# Binding a MerR family regulator: a hydrophobic strip with a charged rim

This site on a MerR family transcriptional regulator poses a mixed chemical problem. Its helices expose a strip of leucine, isoleucine and methionine, bordered by both acidic and basic side chains. A binder has to cover the oily surface while accommodating the charges beside it.

Target sequence: MAREKYILVSHYCKHAQIEDSFLKNLHEYGLVTFEKKENDVFIDEKDISEIEKMFRLHTDLGINFEGLDAIKQMLKRMKKMEKQLDLLQKKLGFYQTN

Starting minibinder: MLKAFLKLFKGASPLIVLAAFLFKLQEMEDEAKEKGGSGELVKYVKEAFELAKELRKEASKEGSDEEEQEKLLKEIEEVIEKAIEVKEKEEKN

The predicted pose of the binder on its target:
């Protein structure tokens, strides 16, 4: 069984040169999950790439946290639409061959 | 593809829709790096971000020029399409 790896938020922010407030705001908006153990706060290593993608949008395009939340909702809608389109294309191919 | 989504989400800010696609482009870039892909995708992703910055500046101007915004959107769409083509070629490798 593979164990998930967690990274201390303060250590990650220092290493990546990302302000602690950015991660705290992401958490407040439900965009990242914090794991708390005693007095320490951790993030799942698997979430880092998504955090950094959101950070780039924030810093490069000035997207605020409400906007980042809107983007995640938009991505969910796009993924759902892509799945529906793929399903319809497979059904059309089925009828055309049958 | 981008053009159709922009029309479908007219009620949303064009910048938010583009930012969602830029997020997806970054995912594509990460996947290519894991598979040892070329740096060509990185070039197109960077260009898309720079054009999106120009679009943000144009959209925030008082008396914004709709023709210039449409031109920038078209340029961004073309760059995104090139990035998708590069990603698909690298997946065939």
């Amino acid at each position: 069984m593979a164990r998930e790896k967690y990274i201390l938020v303060s250590h990650y922010c220092k290493h990546a040169q990302i302000e602690d407030s950015f991660l705290k705001n992401l958490h407040e908006y439900g965009l990242v999950t914090f794991e708390k153990k005693e007095n320490d706060v951790f993030i799942d290593e698997k979430d880092i790439s998504e955090i950094e993608k959101m950070f780039r949008l924030h810093t490069d395009l000035g997207i605020n946290f409400e906007g980042l939340d809107a983007i995640k909702q938009m991505l969910k809608r796009m993924k759902k639409m892509e799945k529906q389109l793929d399903l319809l294309q497979k059904k059309l191919g089925f009828y055309q061959t049958n | 593809m981008l053009k159709a989504f922009l029309k479908l989400f007219k009620g949303a800010s064009p910048l938010i829709v583009l930012a969602a696609f830029l997020f997806k482009l970054q995912e594509m870039e990460d996947e290519a790096k894991e598979k040892g892909g070329s740096g060509e995708l990185v070039k197109y992703v960077k260009e898309a971000f720079e054009l999106a910055k120009e679009l943000r500046k144009e959209a925030s101007k008082e008396g914004s020029d709709e023709e210039e915004q449409e031109k920038l959107l078209k340029e961004i769409e073309e760059v995104i399409e090139k990035a998708i083509e590069v990603k698909e070629k690298e997946e065939k490798n």

All structures and outcomes here are computer predictions, with no experimental confirmation. Each mutant is made from the current lead, initially the starting design, and compared with it.

## The central strip and its borders

Does Leu15Gly/Ala19Tyr/Phe23His/Lys53His strengthen or weaken the complex with the target?

It is predicted to weaken it, and the changes are dropped. On binder helix 2, Gly15 gives up the leucine's contact with target Ile63, while Tyr19 trades target Leu57 for Leu61 and Ile63 and keeps Ile71. His23 retains the phenylalanine's neighbours and adds a hydrogen bond to target Glu50, but sets a more polar ring against target Leu57 and Leu75. On binder helix 3, His53 only grazes target Asp60 and Leu61, where the lysine lay. Poorer hydrophobic coverage may be the cost, though no single change can be blamed.

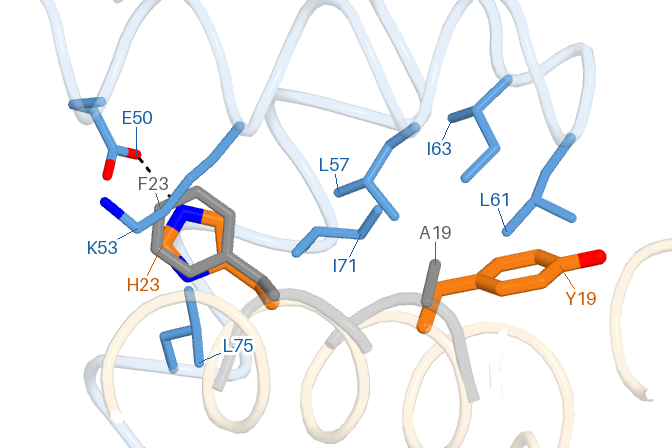
Phe23His and Ala19Tyr near target Glu50, Leu57, Leu61, Ile71 and Leu75, with old side chains gray, new ones orange and target residues blue. These views use one predicted model apiece and draw its polar contacts as dashes; the text counts only contacts that most of the models share.

Is the Phe49Arg mutant better, worse or tied?

Far worse in predicted binding, so the phenylalanine stays. From binder helix 3, its ring rests against target Arg56 and Leu57. Arginine loses that packing and brings a positive charge close to target Arg56, so repulsion probably compounds the lost nonpolar contact.

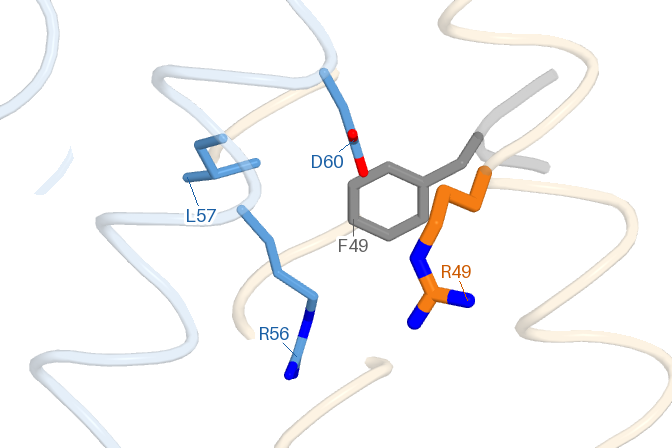
Phe49Arg beside target Arg56, Leu57 and Asp60.

What does Phe9Tyr/Leu15Asn/Phe49Met/Arg56Leu do to affinity for the target?

It lowers predicted affinity sharply, and the set is discarded. In the current lead, the binder's loop residue Phe9 lies among target Met74, Arg77, Met78 and Met81. Binder Leu15 meets target Ile63, Phe49 covers target Arg56 and Leu57, and the binder's own Arg56 hydrogen-bonds to the backbone of target Leu61. The mutant cannot be placed reliably on the target, so its contacts are unknown and the loss cannot be traced to one change.

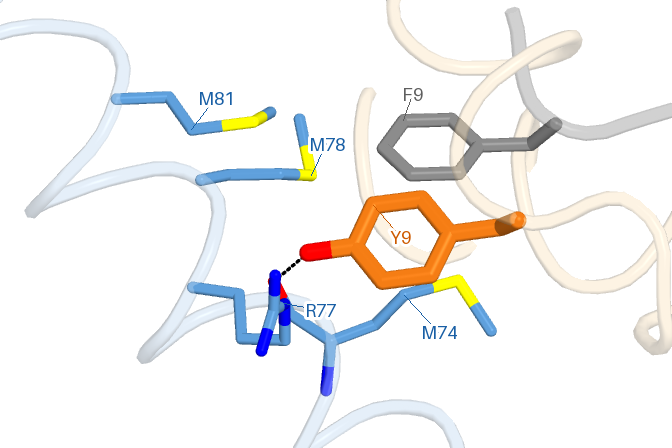
Phe9Tyr with target Met74, Arg77, Met78 and Met81.

In the computational model, does Phe23Trp tighten or loosen the complex?

Neither: the modelled complex is about as stable as before, and Phe23 is kept. The larger ring still meets target Glu50, Lys53 and Leu75, but exchanges Leu57 for Met54, while binder Leu22 picks up Leu57. Binder Leu15 loses target Ile63, and binder Gln26 loses its hydrogen bond to the target Lys53 backbone. Gains and losses appear to cancel.

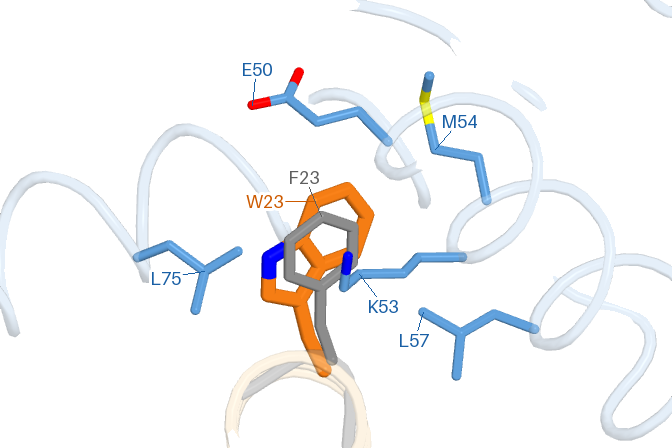
Phe23Trp among target Glu50, Lys53, Met54, Leu57 and Leu75.

## The two ends of the site

Does Leu8Ala disrupt the binder's association with the target?

No, predicted association is essentially unaffected, and the current lead stands. Leu8, on binder helix 1, leans on target Met81, which alanine scarcely reaches. Binder Ala19 also slips off target Leu57. The leucine's contact therefore seems dispensable.

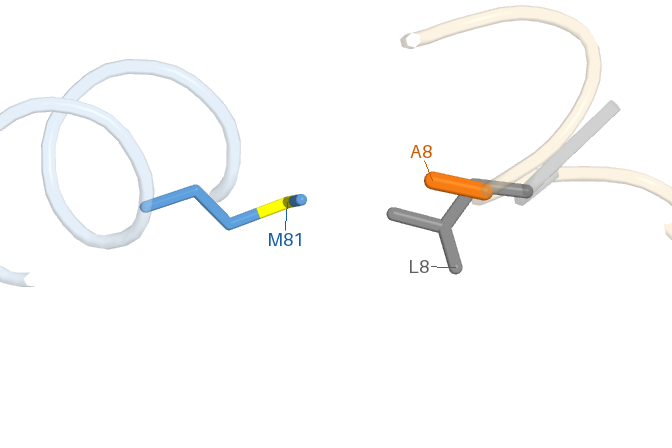
Leu8Ala next to target Met81.

Does Arg56Asn impair binding to the target?

No, binding is predicted to remain much the same, and the change is not adopted. The binder's arginine, on helix 3, lies against target Leu61 and Gly62 and hydrogen-bonds to the Leu61 backbone. Asparagine keeps the hydrogen bond without the packing, suggesting that neither length nor positive charge is needed here.

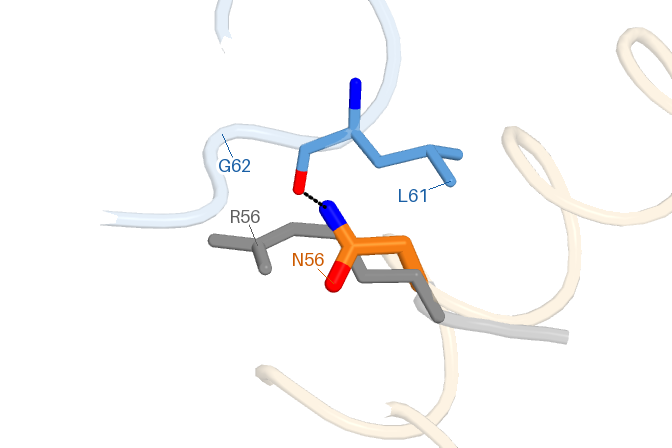
Binder Arg56Asn beside target Leu61 and Gly62.

Does Leu22Tyr strengthen or weaken the complex?

It greatly weakens the predicted complex, so Leu22 remains. This leucine on binder helix 2 only brushes target Leu57 and Leu61, and the tyrosine mutant has no dependable docked structure. Such light contacts do not explain so large a loss. A bulky, hydroxyl-bearing ring may crowd the interface or disturb the binder's own fold.

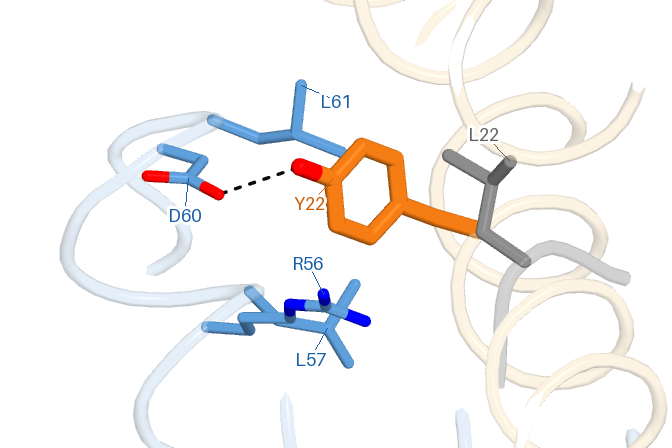
Leu22Tyr near target Arg56, Leu57, Asp60 and Leu61.

Does Phe9Met come out better, worse or tied?

Tied in predicted binding, which leaves Phe9 in place. Methionine in this binder loop still reaches target Met74, Arg77 and Met81, though not Met78, and binder Leu15 loses target Ile63. A flexible hydrophobic chain can apparently stand in for the ring on this methionine-rich patch.

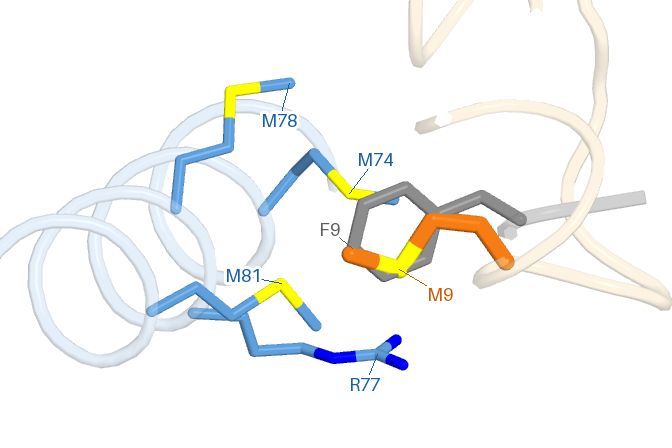
Phe9Met against target Met74, Arg77, Met78 and Met81.

## The charged rim and nearby surfaces

What does Lys24Arg do to affinity for the target?

It leaves predicted affinity about unchanged and is not carried forward. Lys24, on binder helix 2, forms a salt bridge with target Glu82 and lies along Leu75. Arginine keeps the bridge but leaves Leu75. Elsewhere, binder Glu27 gains a salt bridge to target Lys79, Phe9 loses target Met81, and Ile16 shifts from target Ala70 and Ile71 to Met74. The rearrangement seems to bring no net benefit.

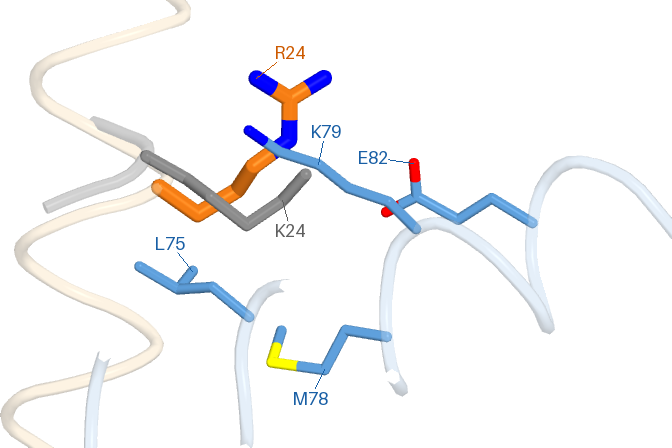
Lys24Arg near target Leu75, Met78, Lys79 and Glu82.

In the model, does Lys46Glu tighten or loosen the complex?

It tightens the modelled complex, and this mutant becomes the current lead. The lysine on binder helix 3 sits just within reach of target Arg56, a like charge, whereas glutamate forms a salt bridge with it. Binder Glu29 gives up its own bridge to that arginine, Gln26 loses its hydrogen bond to the target Lys53 backbone, and Ile16 leaves target Ala70. Replacing a likely repulsion with an attraction appears to outweigh those losses.

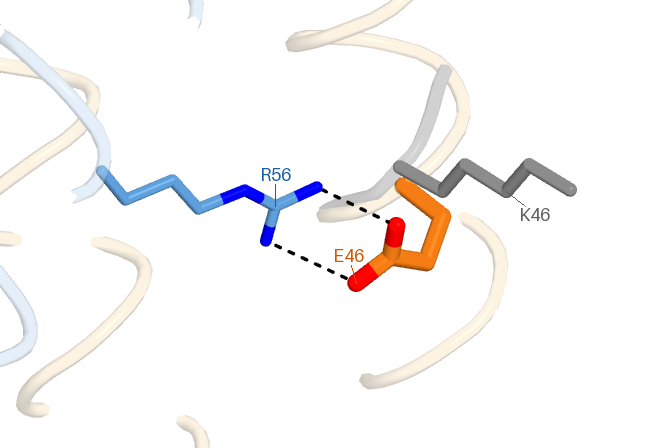
Lys46Glu beside target Arg56.

Does Ala20Leu/Gln26Glu/Asp30Gln/Glu46Tyr disrupt association with the target?

Yes, predicted association is severely disrupted, and the current lead is retained. Binder Tyr46 loses the salt bridge to target Arg56 and finds no lasting partner, although Glu26 now pairs with that arginine. Gln30 replaces the aspartate's salt bridge to target Lys53 with hydrogen bonds to target Ser49 and Lys53. Leu20 adds target Met78 to the alanine's Met74 and Leu75, while binder Ile16 and Val17 lose target Ile71 and Met74, respectively. Poorer charge pairing or crowding by the leucine could be responsible, but this mutant cannot separate them.

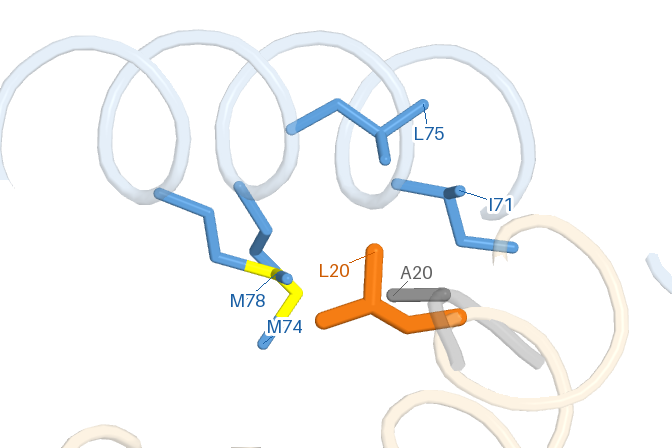
Ala20Leu among target Ile71, Met74, Leu75 and Met78.

Does Phe5Met impair binding to the target?

No, predicted binding is left intact, with no clear gain, so Phe5 stays. Both side chains reach from binder helix 1 to target Met78. Nonpolar contact seems sufficient here, with or without a ring.

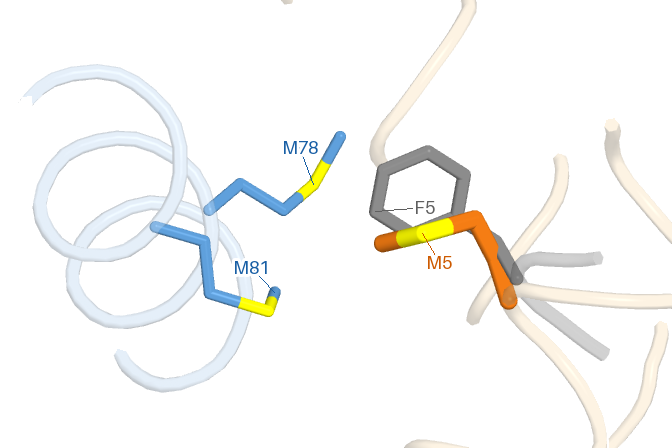
Phe5Met near target Met78 and Met81.

Does Asp65Ser strengthen or weaken the complex?

It does neither in the prediction and is set aside. This binder loop position has no persistent contact with the target as either residue, which probably explains why removing its charge matters so little.

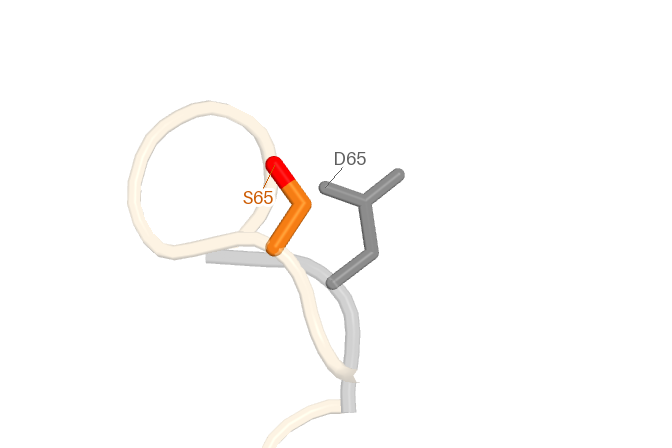
Asp65Ser, with no target residue close enough to be drawn.

## Along binder helix 2

Is the Leu8Val/Leu18Val/Ala19Gly/Lys87His mutant better, worse or tied?

Better in predicted binding, and all four changes enter the current lead. Binder position 8 swaps a glancing contact with target Met81 for one with Arg77. Position 18 on helix 2 and position 87 on helix 4 have no stable target contact before or after. Ala19 nestles against target Leu57, Ile63 and Ile71, which glycine merely skims, and binder Leu15 loses Ile63. The contacts do not explain the gain. Smaller side chains might let the helix settle more favorably, but no individual change can take the credit.

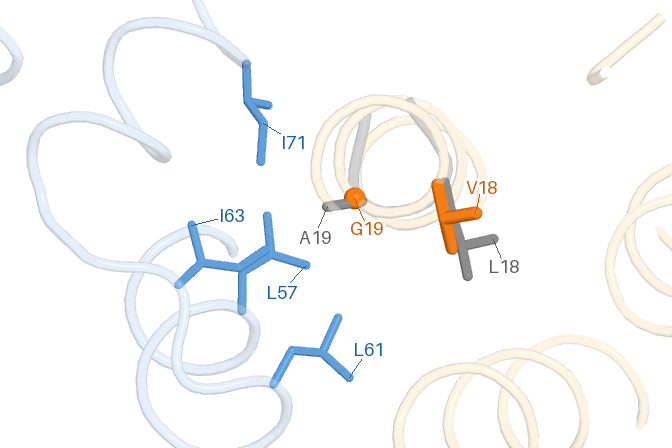
Ala19Gly and Leu18Val with target Leu57, Leu61, Ile63 and Ile71.

What does Phe23Trp do to affinity in this new background?

It again leaves predicted affinity about where it was, and Phe23 is retained. Tryptophan keeps target Glu50, Lys53 and Leu75, gives up Leu57, and reaches Met54 and Lys72. Binder Ile16 and Ala20 also gain target Ala70 and Met78, respectively. The pocket seems to accept a larger aromatic without rewarding it.

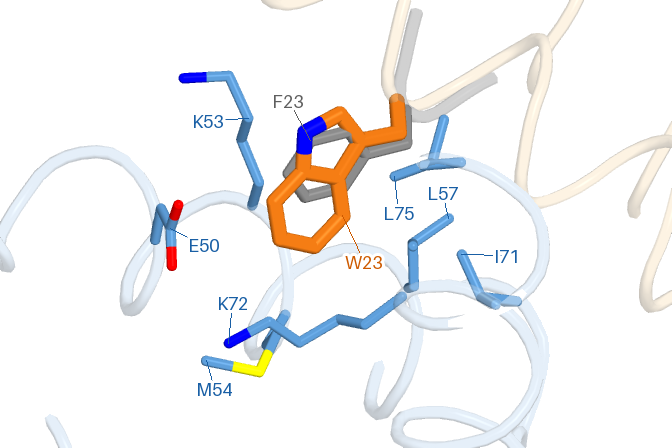
Phe23Trp surrounded by target Glu50, Lys53, Met54, Leu57, Lys72 and Leu75.

In the model, does Lys24Ile tighten or loosen the complex?

Neither: predicted binding is roughly unchanged, and the lysine stays. Isoleucine holds on to target Leu75 but cannot form the salt bridge with Glu82, while binder Ala20 gains target Met78. Either the bridge contributes little or the added nonpolar contact makes up for it.

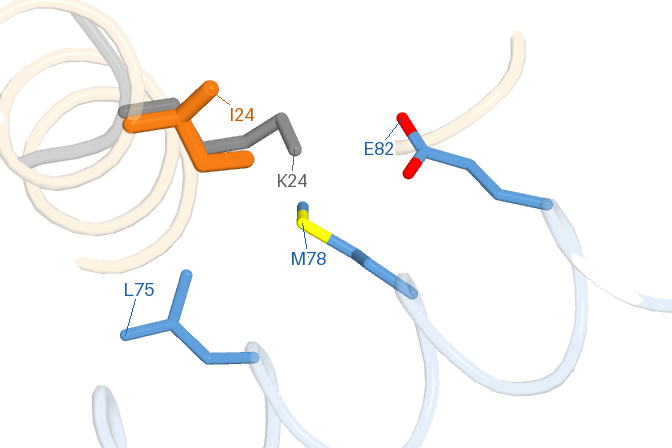
Lys24Ile near target Leu75, Met78 and Glu82.

## The interface as a whole

The best design overall carries Leu8Val/Leu18Val/Ala19Gly/Lys46Glu/Lys87His. It is predicted to bind far better than the starting design, and its interface is modelled with confidence.

Final sequence: MLKAFLKVFKGASPLIVVGAFLFKLQEMEDEAKEKGGSGELVKYVEEAFELAKELRKEASKEGSDEEEQEKLLKEIEEVIEKAIEVHEKEEKN

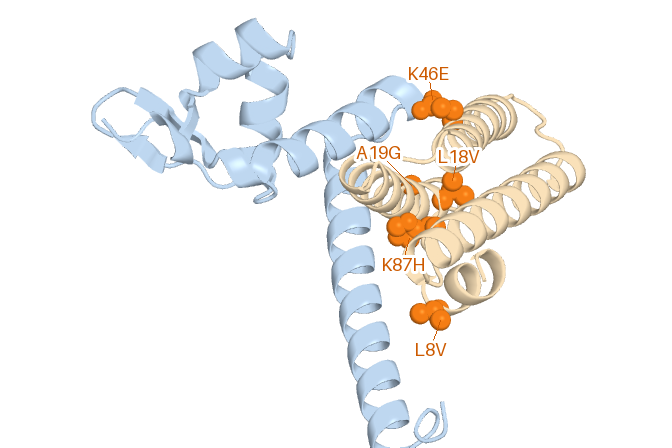
The whole final complex, with the target pale blue, the binder pale orange and side chains that differ from the start as orange spheres.

What does this target want from a binder?

The predictions favor hydrophobic coverage of the strip. Binder Phe5 and Phe9 cover the patch around target Met78 and Met81, and methionine serves about as well at either position. Ile16, Val17, Ala20 and Phe21 continue the cover over target Met74, Leu75 and Met78. Binder position 23 suits phenylalanine or tryptophan, while Leu22 and Phe49 cover target Leu57. Glycine at binder position 19 belongs to the best design, though it is never tested alone.

At the rim, the predictions favor acidic partners for the target's basic residues. Binder Glu46 facing target Arg56 is the one gain traced to a single change, and binder Asp30 pairs with target Lys53. Binder position 24 accepts lysine, arginine or isoleucine, and position 56 can reach the target Leu61 backbone with either arginine or asparagine.

The predictions argue against positive charge near target Arg56, whether from binder position 46 or 49, and against tyrosine at position 22. Extra contacts alone do not ensure better predicted binding, and even a side chain that hardly meets the target can be costly to enlarge.